The starting design is a 66-residue minibinder that lies along exposed strands of its target, a 4'-phosphopantetheinyl transferase domain-containing protein from Nostocales. All structures and outcomes here are predictions from a model, untested by experiment.

Target: MTTIVQSVRSQKEANKSTKTEPSSTPLFSSESTQKVQIKWLDSGKPILEGLESQQVEVSLSHDDRFCLCVVGRGPQGCDIVAVNHRSQADWMSLFSSDRQFLLNQLIATGYESLDIAGTRLWAAIEALRKAFDTKDISLSIDSQQEDTILFQGQAAGKELYVMTFPVSFTKDSQRMVAAIVNKK

Starting binder: MVLPSRITLDPDEGDEAALELPGGGIIYLIADSADRPADPEALLDRLVNDPEPPERAPGRRYRLRV

This is the structural model for those sequences.
């Protein structure tokens, strides 16, 4: 199994020759130095030409100042969203009743404000939509460690995790939340 | 599973974060300075095609581990 991870020298598993061949080995085979080309679909979704048979997929989320990219095997989805203020009524209007219940759980579970909780939930849903191109998504809280919340999710009949965590700039009060789909 | 903590980036230093997932995927987050906005195509191309490790590039680097 060829991994797509390259260039992260401090990653313990990528650099060890005694490791069971996990997914962090570089993309390249010894037979090829061919550069992987990126094709952009009309939706803006990138795909990696020539890697489809290896099920290597990507997801990208960006604004003027951030790029969040994930690459891996199987469906990939990510989103990074700026935390903006909305009233409680506005936040609730963005979500179905099941998701409104989850939003209330997020507020009760931690210190986070309504704006952070709403942004976190929105980003998690969008990351799943990107990975599976479906609106048929369910989520529940799996665990929390500090400011990171792991959701257990289901989309397109598959069970997944969505990892969510805050991102910020030095010298800037703008808060953001990143969401990343991960295999269970 | 060790989850990442909060990530703080300094765009003026070209900070970036990389996290290797147990499944062999990598999360790559970069913030560029206001003078050079983030370029998603270049980032993706570098992640997939560039053998140079992120910590050898200019600027401060942050890593997350799972």
């Amino acid at each position: 199994m060829t991994t797509i991870v390259q260039s992260v020298r401090s990653q313990k598993e990528a650099n060890k020759s005694t490791k069971t061949e996990p997914s962090s080995t570089p993309l390249f085979s010894s037979e090829s130095t061919q550069k992987v080309q990126i094709k952009w679909l009309d939706s803006g979704k990138p795909i990696l030409e020539g890697l489809e048979s290896q099920q290597v997929e990507v997801s990208l989320s960006h604004d003027d100042r951030f790029c969040l990219c994930v690459v891996g095997r199987g469906p990939q989805g990510c989103d990074i969203v700026a935390v903006n203020h909305r009233s409680q009524a506005d936040w609730m209007s963005l979500f179905s009743s099941d998701r409104q219940f989850l939003l209330n759980q997020l507020i009760a579970t931690g210190y986070e404000s309504l704006d952070i909780a709403g942004t976190r939930l929105w980003a998690a849903i969008e990351a799943l939509r990107k990975a599976f191109d479906t609106k048929d998504i369910s989520l529940s809280i799996d665990s929390q460690q500090e400011d990171t919340i792991l959701f257990q999710g289901q989309a397109a009949g598959k069970e997944l995790y969505v990892m969510t965590f805050p991102v910020s700039f030095t010298k800037d009060s703008q808060r953001m939340v990143a969401a990343i789909v991960n295999k269970k | 599973m060790v989850l990442p903590s909060r990530i703080t980036l300094d765009p003026d230093e070209g900070d970036e974060a990389a996290l290797e997932l147990p499944g062999g995927g990598i999360i790559y987050l970069i913030a560029d300075s206001a003078d050079r906005p983030a370029d998603p195509e270049a980032l993706l191309d570098r992640l997939v095609n560039d053998p140079e490790p992120p910590e050898r590039a200019p600027g401060r680097r942050y890593r997350l581990r799972v």

The binder's first strand pairs with the target backbone at Ser168 and Thr170, and its third strand pairs with Cys67, Cys69 and Val71. Its helix rests Leu44 against target Ile38, Pro46, Val58 and Cys69. Binder Arg6 and Asp45 form salt bridges with target Asp147 and Lys35, respectively. Each step modifies the current lead, the best design up to that point.

What happens when Pro11Leu in the first strand is combined with Gly25Ser in the third? The pair is predicted to stabilize the complex greatly and becomes the current lead. Pro11 lay against target Phe169; in a shifted pose, Leu11 meets Val8 and Phe66 and pairs with the backbone of Ser168 and Thr170. Ser25, like the glycine, only grazes the target. Leucine has the backbone NH that proline lacks, which plausibly improves strand pairing, although neither substitution is tested alone.

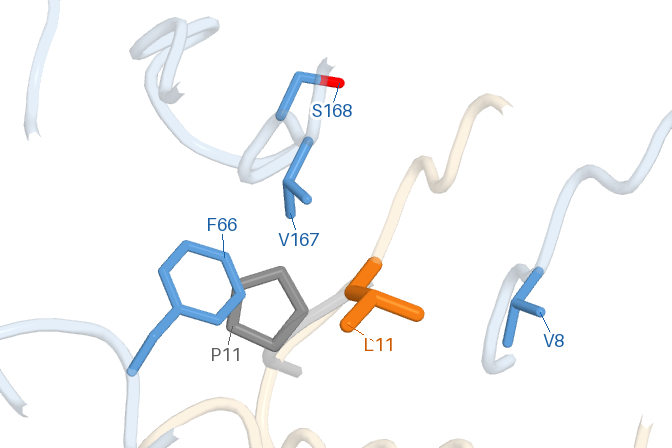
Pro11Leu near target Val8, Phe66 and Ser168, with the old binder overlaid on the new pose (old side chain gray, new orange, target residues blue). In every panel, a dashed line is a polar contact in that particular model; the description keeps to bonds found in a majority of the models.

How does the current lead respond to Arg60Ala in a loop and Arg65Lys in the fourth strand? This step is predicted to destabilize the complex greatly and is dropped. Arg60 brushed target Gln11 and Lys16, and binder Arg65 brushed Ile4; neither replacement holds a contact. Such faint contacts hardly explain the loss, but the pose also moves, breaking the salt bridge from binder Glu13 to target Lys171.

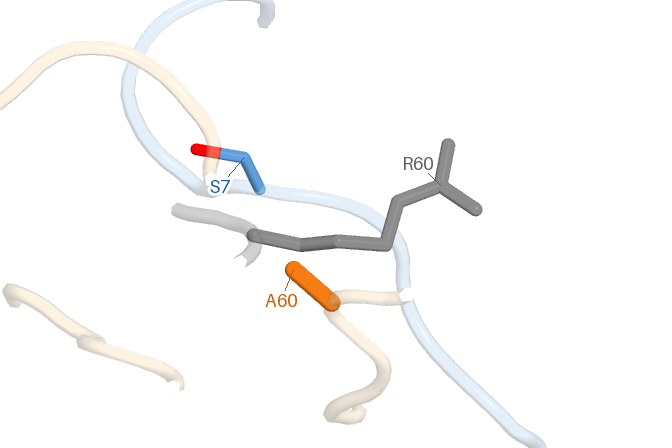
Arg60Ala near target Ser7, with the old binder overlaid on the new pose.

What about Ile30Ala in the third strand with Leu64Asp in the fourth? Together they are predicted to destabilize the complex, so neither is kept. Ala30 preserves backbone pairing with target Cys67, but Asp64 loses the leucine's contact with target Gln6, and the pose shifts. Removing two large hydrophobic side chains may also loosen the binder's fold.

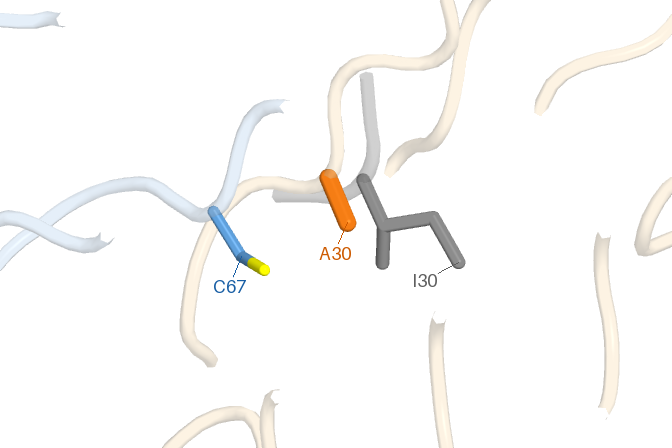
Ile30Ala beside target Cys67.

What does Leu9Phe do in the first strand? It is predicted to destabilize the complex, and leucine stays. The ring retains contact with target Phe165 and Val167, and the backbone still pairs with Pro166 and Ser168. However, contact with target Val8 disappears, and binder Leu11 loses a hydrogen bond to Thr170. The bulkier side chain probably nudges the strand out of position.

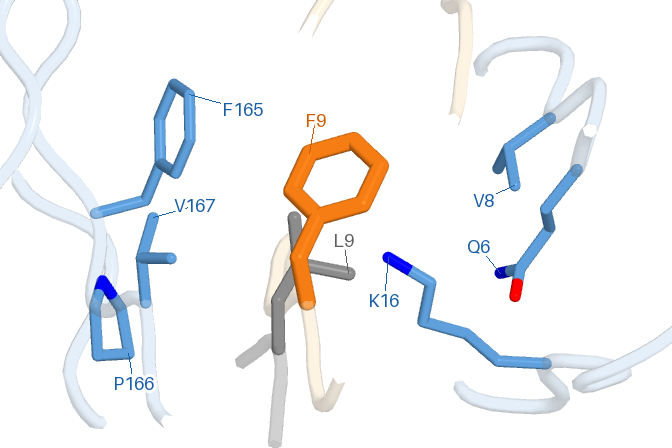
Leu9Phe among target Val8, Phe165, Pro166 and Val167.

How does Pro40Tyr in the helix fare? The substitution is predicted to destabilize the complex strongly and is discarded. Tyrosine keeps the proline's contacts with target Leu60 and His62, reaches Cys67 and hydrogen-bonds to His62. Elsewhere, though, binder Leu9 loses its hold on target Phe165, Pro166 and Val167. The local gain seems to be outweighed by damage along the first strand.

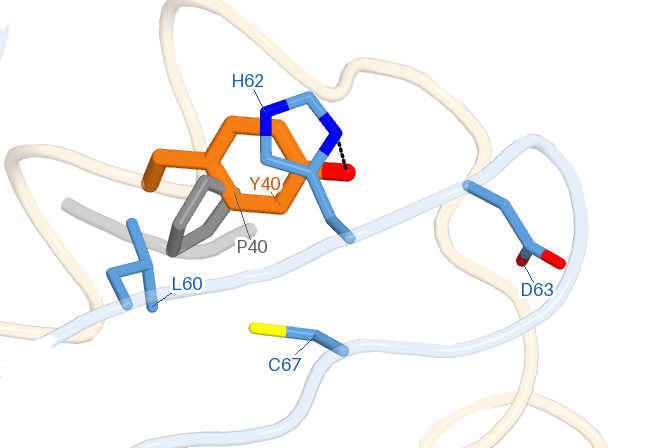
Pro40Tyr beside target Leu60, His62 and Cys67.

What follows from Asp15Asn in the second strand and Ser25Met in the third? They are predicted to destabilize the complex greatly, and the current lead stands. Asn15 gives up marginal contacts with target Arg9 and Ser10, while Met25 settles against Asn182. As the pose shifts, binder Met1 leaves target Leu150 and Tyr161. Met1 also uses Asn182, so the methionines may compete for space, although Asp15Asn could contribute.

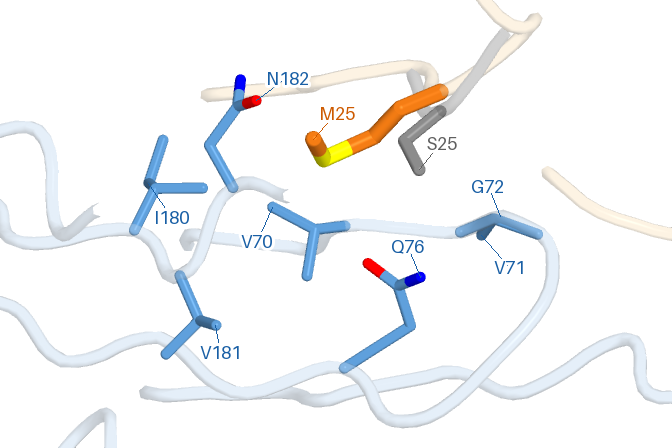
Ser25Met near target Val70, Gln76, Ile180 and Asn182.

What is the effect of Asp12Ser in a loop with Asp45Glu in the helix? Predicted stability is essentially unchanged, and the pair is not adopted. Ser12 loses contact with target Ser10 but keeps the hydrogen bond to Thr170, and Glu45 preserves the salt bridge to target Lys35. Both replacements apparently do the same polar job as before.

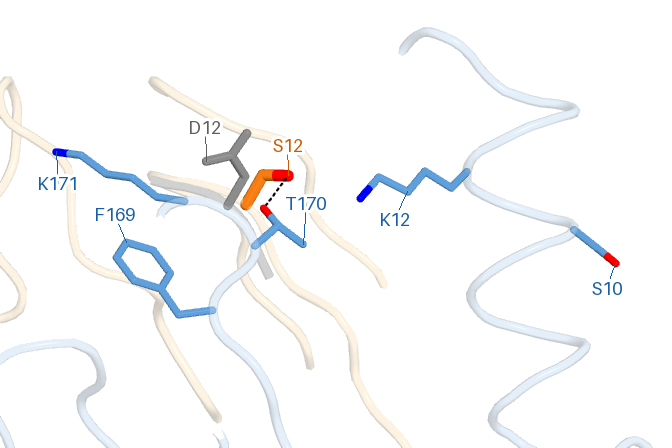
Asp12Ser near target Ser10 and Thr170.

How does Leu44Ile, an exchange of isomers in the helix, turn out? It is predicted to destabilize the complex and is set aside. Both side chains touch target Ile38, Trp40, Pro46 and Val58, and neighboring binder residues even gain contacts, so the contacts do not explain the result. Isoleucine branches close to the backbone and may suit the helix less well.

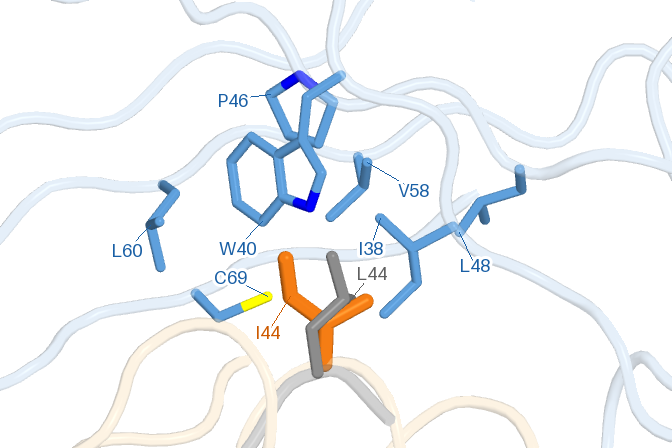
Leu44Ile against target Ile38, Trp40, Pro46 and Val58.

What does Leu64Ser do on its own in the fourth strand? This step is predicted to destabilize the complex greatly, so Leu64 remains. Contact with target Gln6 vanishes and the binder moves, separating its Leu9 from target Pro166 and Val167. Together with the earlier aspartate variant, this suggests that a hydrophobic side chain here supports the binder's shape or placement.

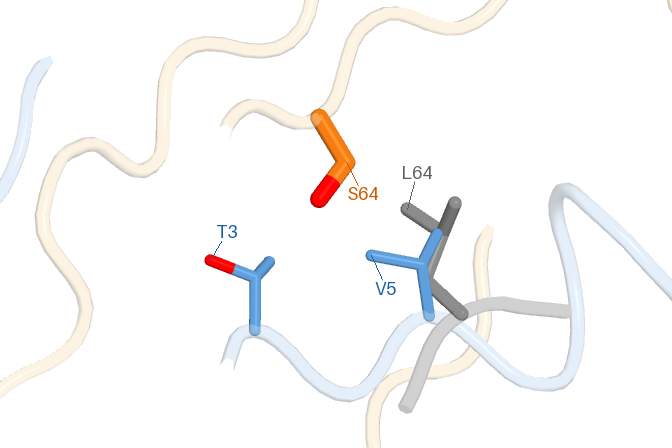
Leu64Ser near target Thr3 and Val5, with the old binder overlaid on the new pose.

What if Arg6Asn in the opening loop accompanies Leu9Tyr in the first strand? The combination is predicted to destabilize the complex and is left behind. Neutral Asn6 cannot maintain the arginine's salt bridges to target Glu146 and Asp147. Tyr9 keeps target Phe165 and Ser168 but loses Val8, Val167 and the pairing with Pro166. Either change could be responsible, though the result fits the poor showing of phenylalanine at position 9.

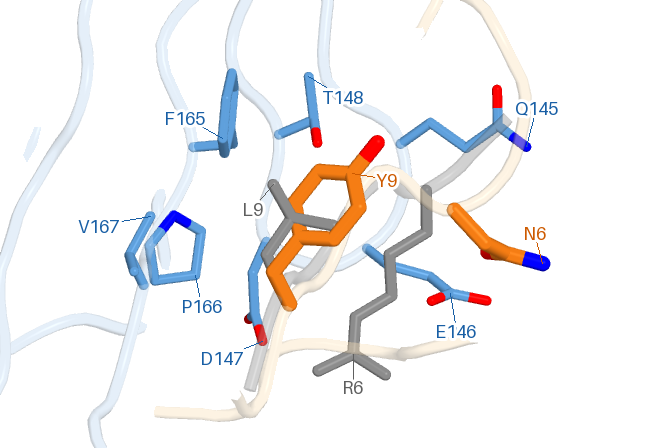
Leu9Tyr and Arg6Asn near target Glu146, Asp147, Phe165 and Val167.

How do the loop substitutions Ile7Ser and Asp32Tyr compare with the current lead? They are predicted to leave the complex about as stable and are not carried forward. Ser7 abandons target Thr148, Met163 and Phe165 for a backbone hydrogen bond to Glu146. Tyr32 keeps the pairing with target Arg65 and adds contacts with Phe66 and Cys67. A loss at one site may offset a gain at the other.

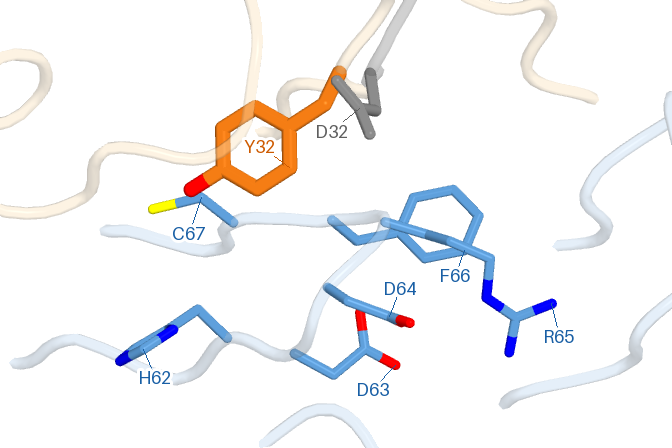
Asp32Tyr beside target Arg65, Phe66 and Cys67.

What comes of Met1Gln at the N-terminus with Leu21Phe in the second strand? The pair is predicted to destabilize the complex severely and is rejected. Met1 nestled against target Leu150, Tyr161 and Asn182, whereas glutamine only skims that area. Phe21 keeps target Met163 and trades Asn182 for Ile180, while the binder's first strand loses hydrogen bonds. Lost hydrophobic contact, added bulk or both may drive the accompanying shift in pose.

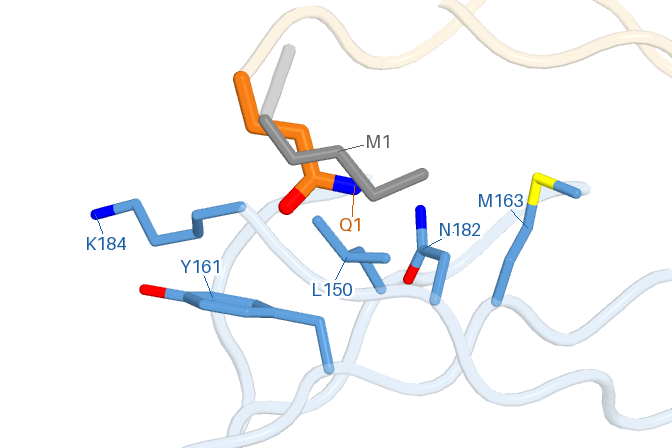
Met1Gln near target Leu150, Tyr161 and Asn182.

What does Ala38Leu do in the loop before the helix? It is predicted to stabilize the complex and joins the current lead. Alanine scarcely reached target Cys67, whereas leucine rests on both Phe66 and Cys67. The longer side chain probably covers hydrophobic surface that was left open, outweighing a lost contact between binder Leu21 and target Met163.

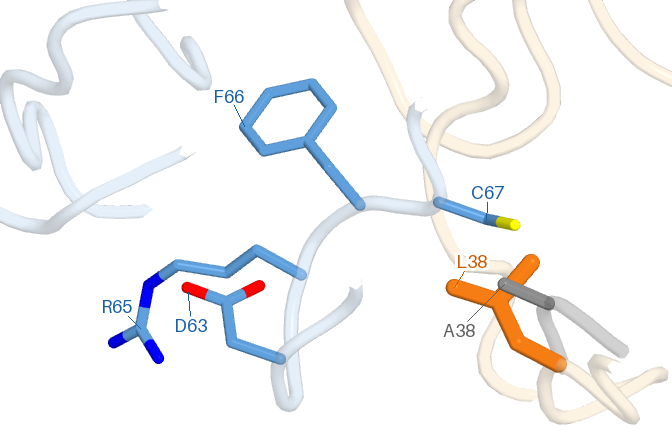
Ala38Leu beside target Phe66 and Cys67.

How does Ile30Val in the third strand fare alongside Glu41Arg in the helix? This step is predicted to stabilize the complex, and both substitutions are kept. Val30 still pairs with target Cys67 and Arg41 still lies on Trp40, so local contacts offer little explanation. Elsewhere, binder Met1 gains a backbone hydrogen bond to target Tyr161, Leu21 regains Met163, and Ala31 meets Phe169. Arginine could interact favorably with the tryptophan ring, but the two substitutions' effects cannot be separated.

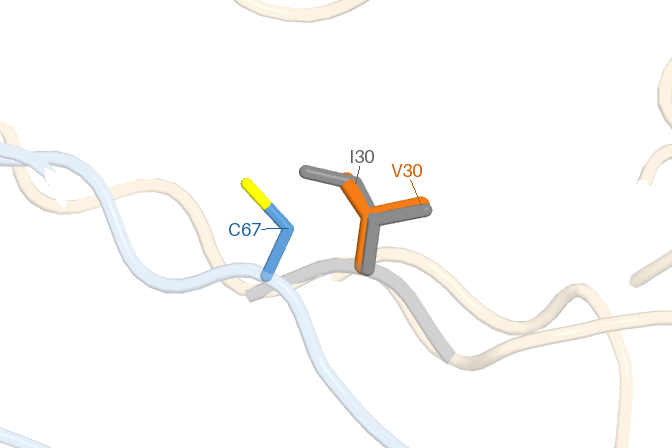
Ile30Val beside target Cys67.

What happens with Leu11Phe in the first strand and Leu29Lys in the third? They are predicted to destabilize the complex greatly and are dropped. No reliable pose emerges, so their contacts are unknown. Both leucines touched target Phe66, and Leu29 also met Leu68 and Val167. A charge on this hydrophobic patch is probably costly, and the larger ring may crowd it.

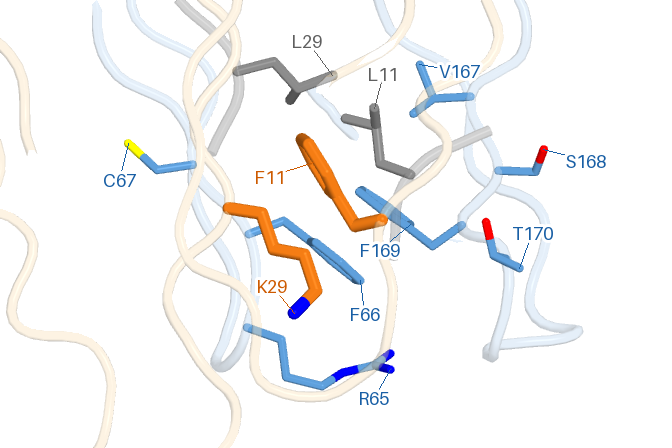
Leu11Phe and Leu29Lys with target Phe66, Val167, Ser168 and Thr170.

The best design overall carries Pro11Leu, Gly25Ser, Ile30Val, Ala38Leu and Glu41Arg, and is predicted to form a far more stable complex than the starting design.

Final binder: MVLPSRITLDLDEGDEAALELPGGSIIYLVADSADRPLDPRALLDRLVNDPEPPERAPGRRYRLRV

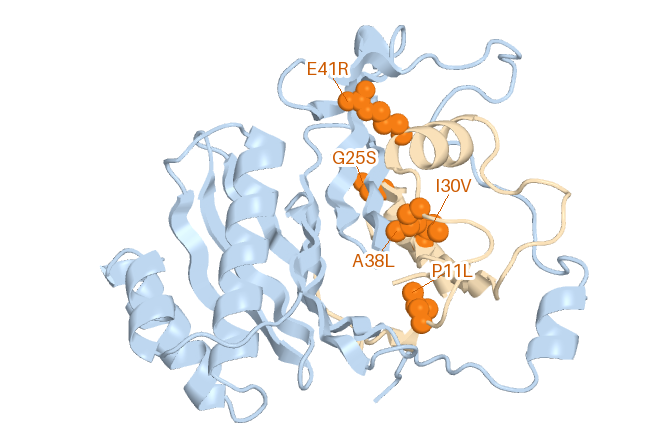
The final complex, with the target pale blue, the binder pale orange and side chains that differ from the start as orange spheres.

Against this target, the predictions favor backbone pairing along two edges: binder positions 9 and 11 with target Pro166, Ser168 and Thr170, and positions 26, 28, 30 and 32 with the stretch from Val71 to Arg65. They favor leucines at binder positions 9, 11, 29 and 38 to cover the hydrophobic surface around target Phe66, Phe165 and Val167. Binder Pro40, Leu44 and Leu64 are best retained. Paired substitutions give less direct support for Met1 near target Leu150, Arg6 near Glu146 and Asp147, a small residue at 25, and Arg41 on target Trp40. Position 12 appears to accept another small hydrogen-bonding residue, and position 45 either acid.

The predictions disfavor aromatic rings at binder position 9, tyrosine at 40, isoleucine at 44 and polar residues at 64, and probably also proline at 11 and a charge at 29. Added bulk looks most useful where it reaches open hydrophobic surface without disturbing the paired strands.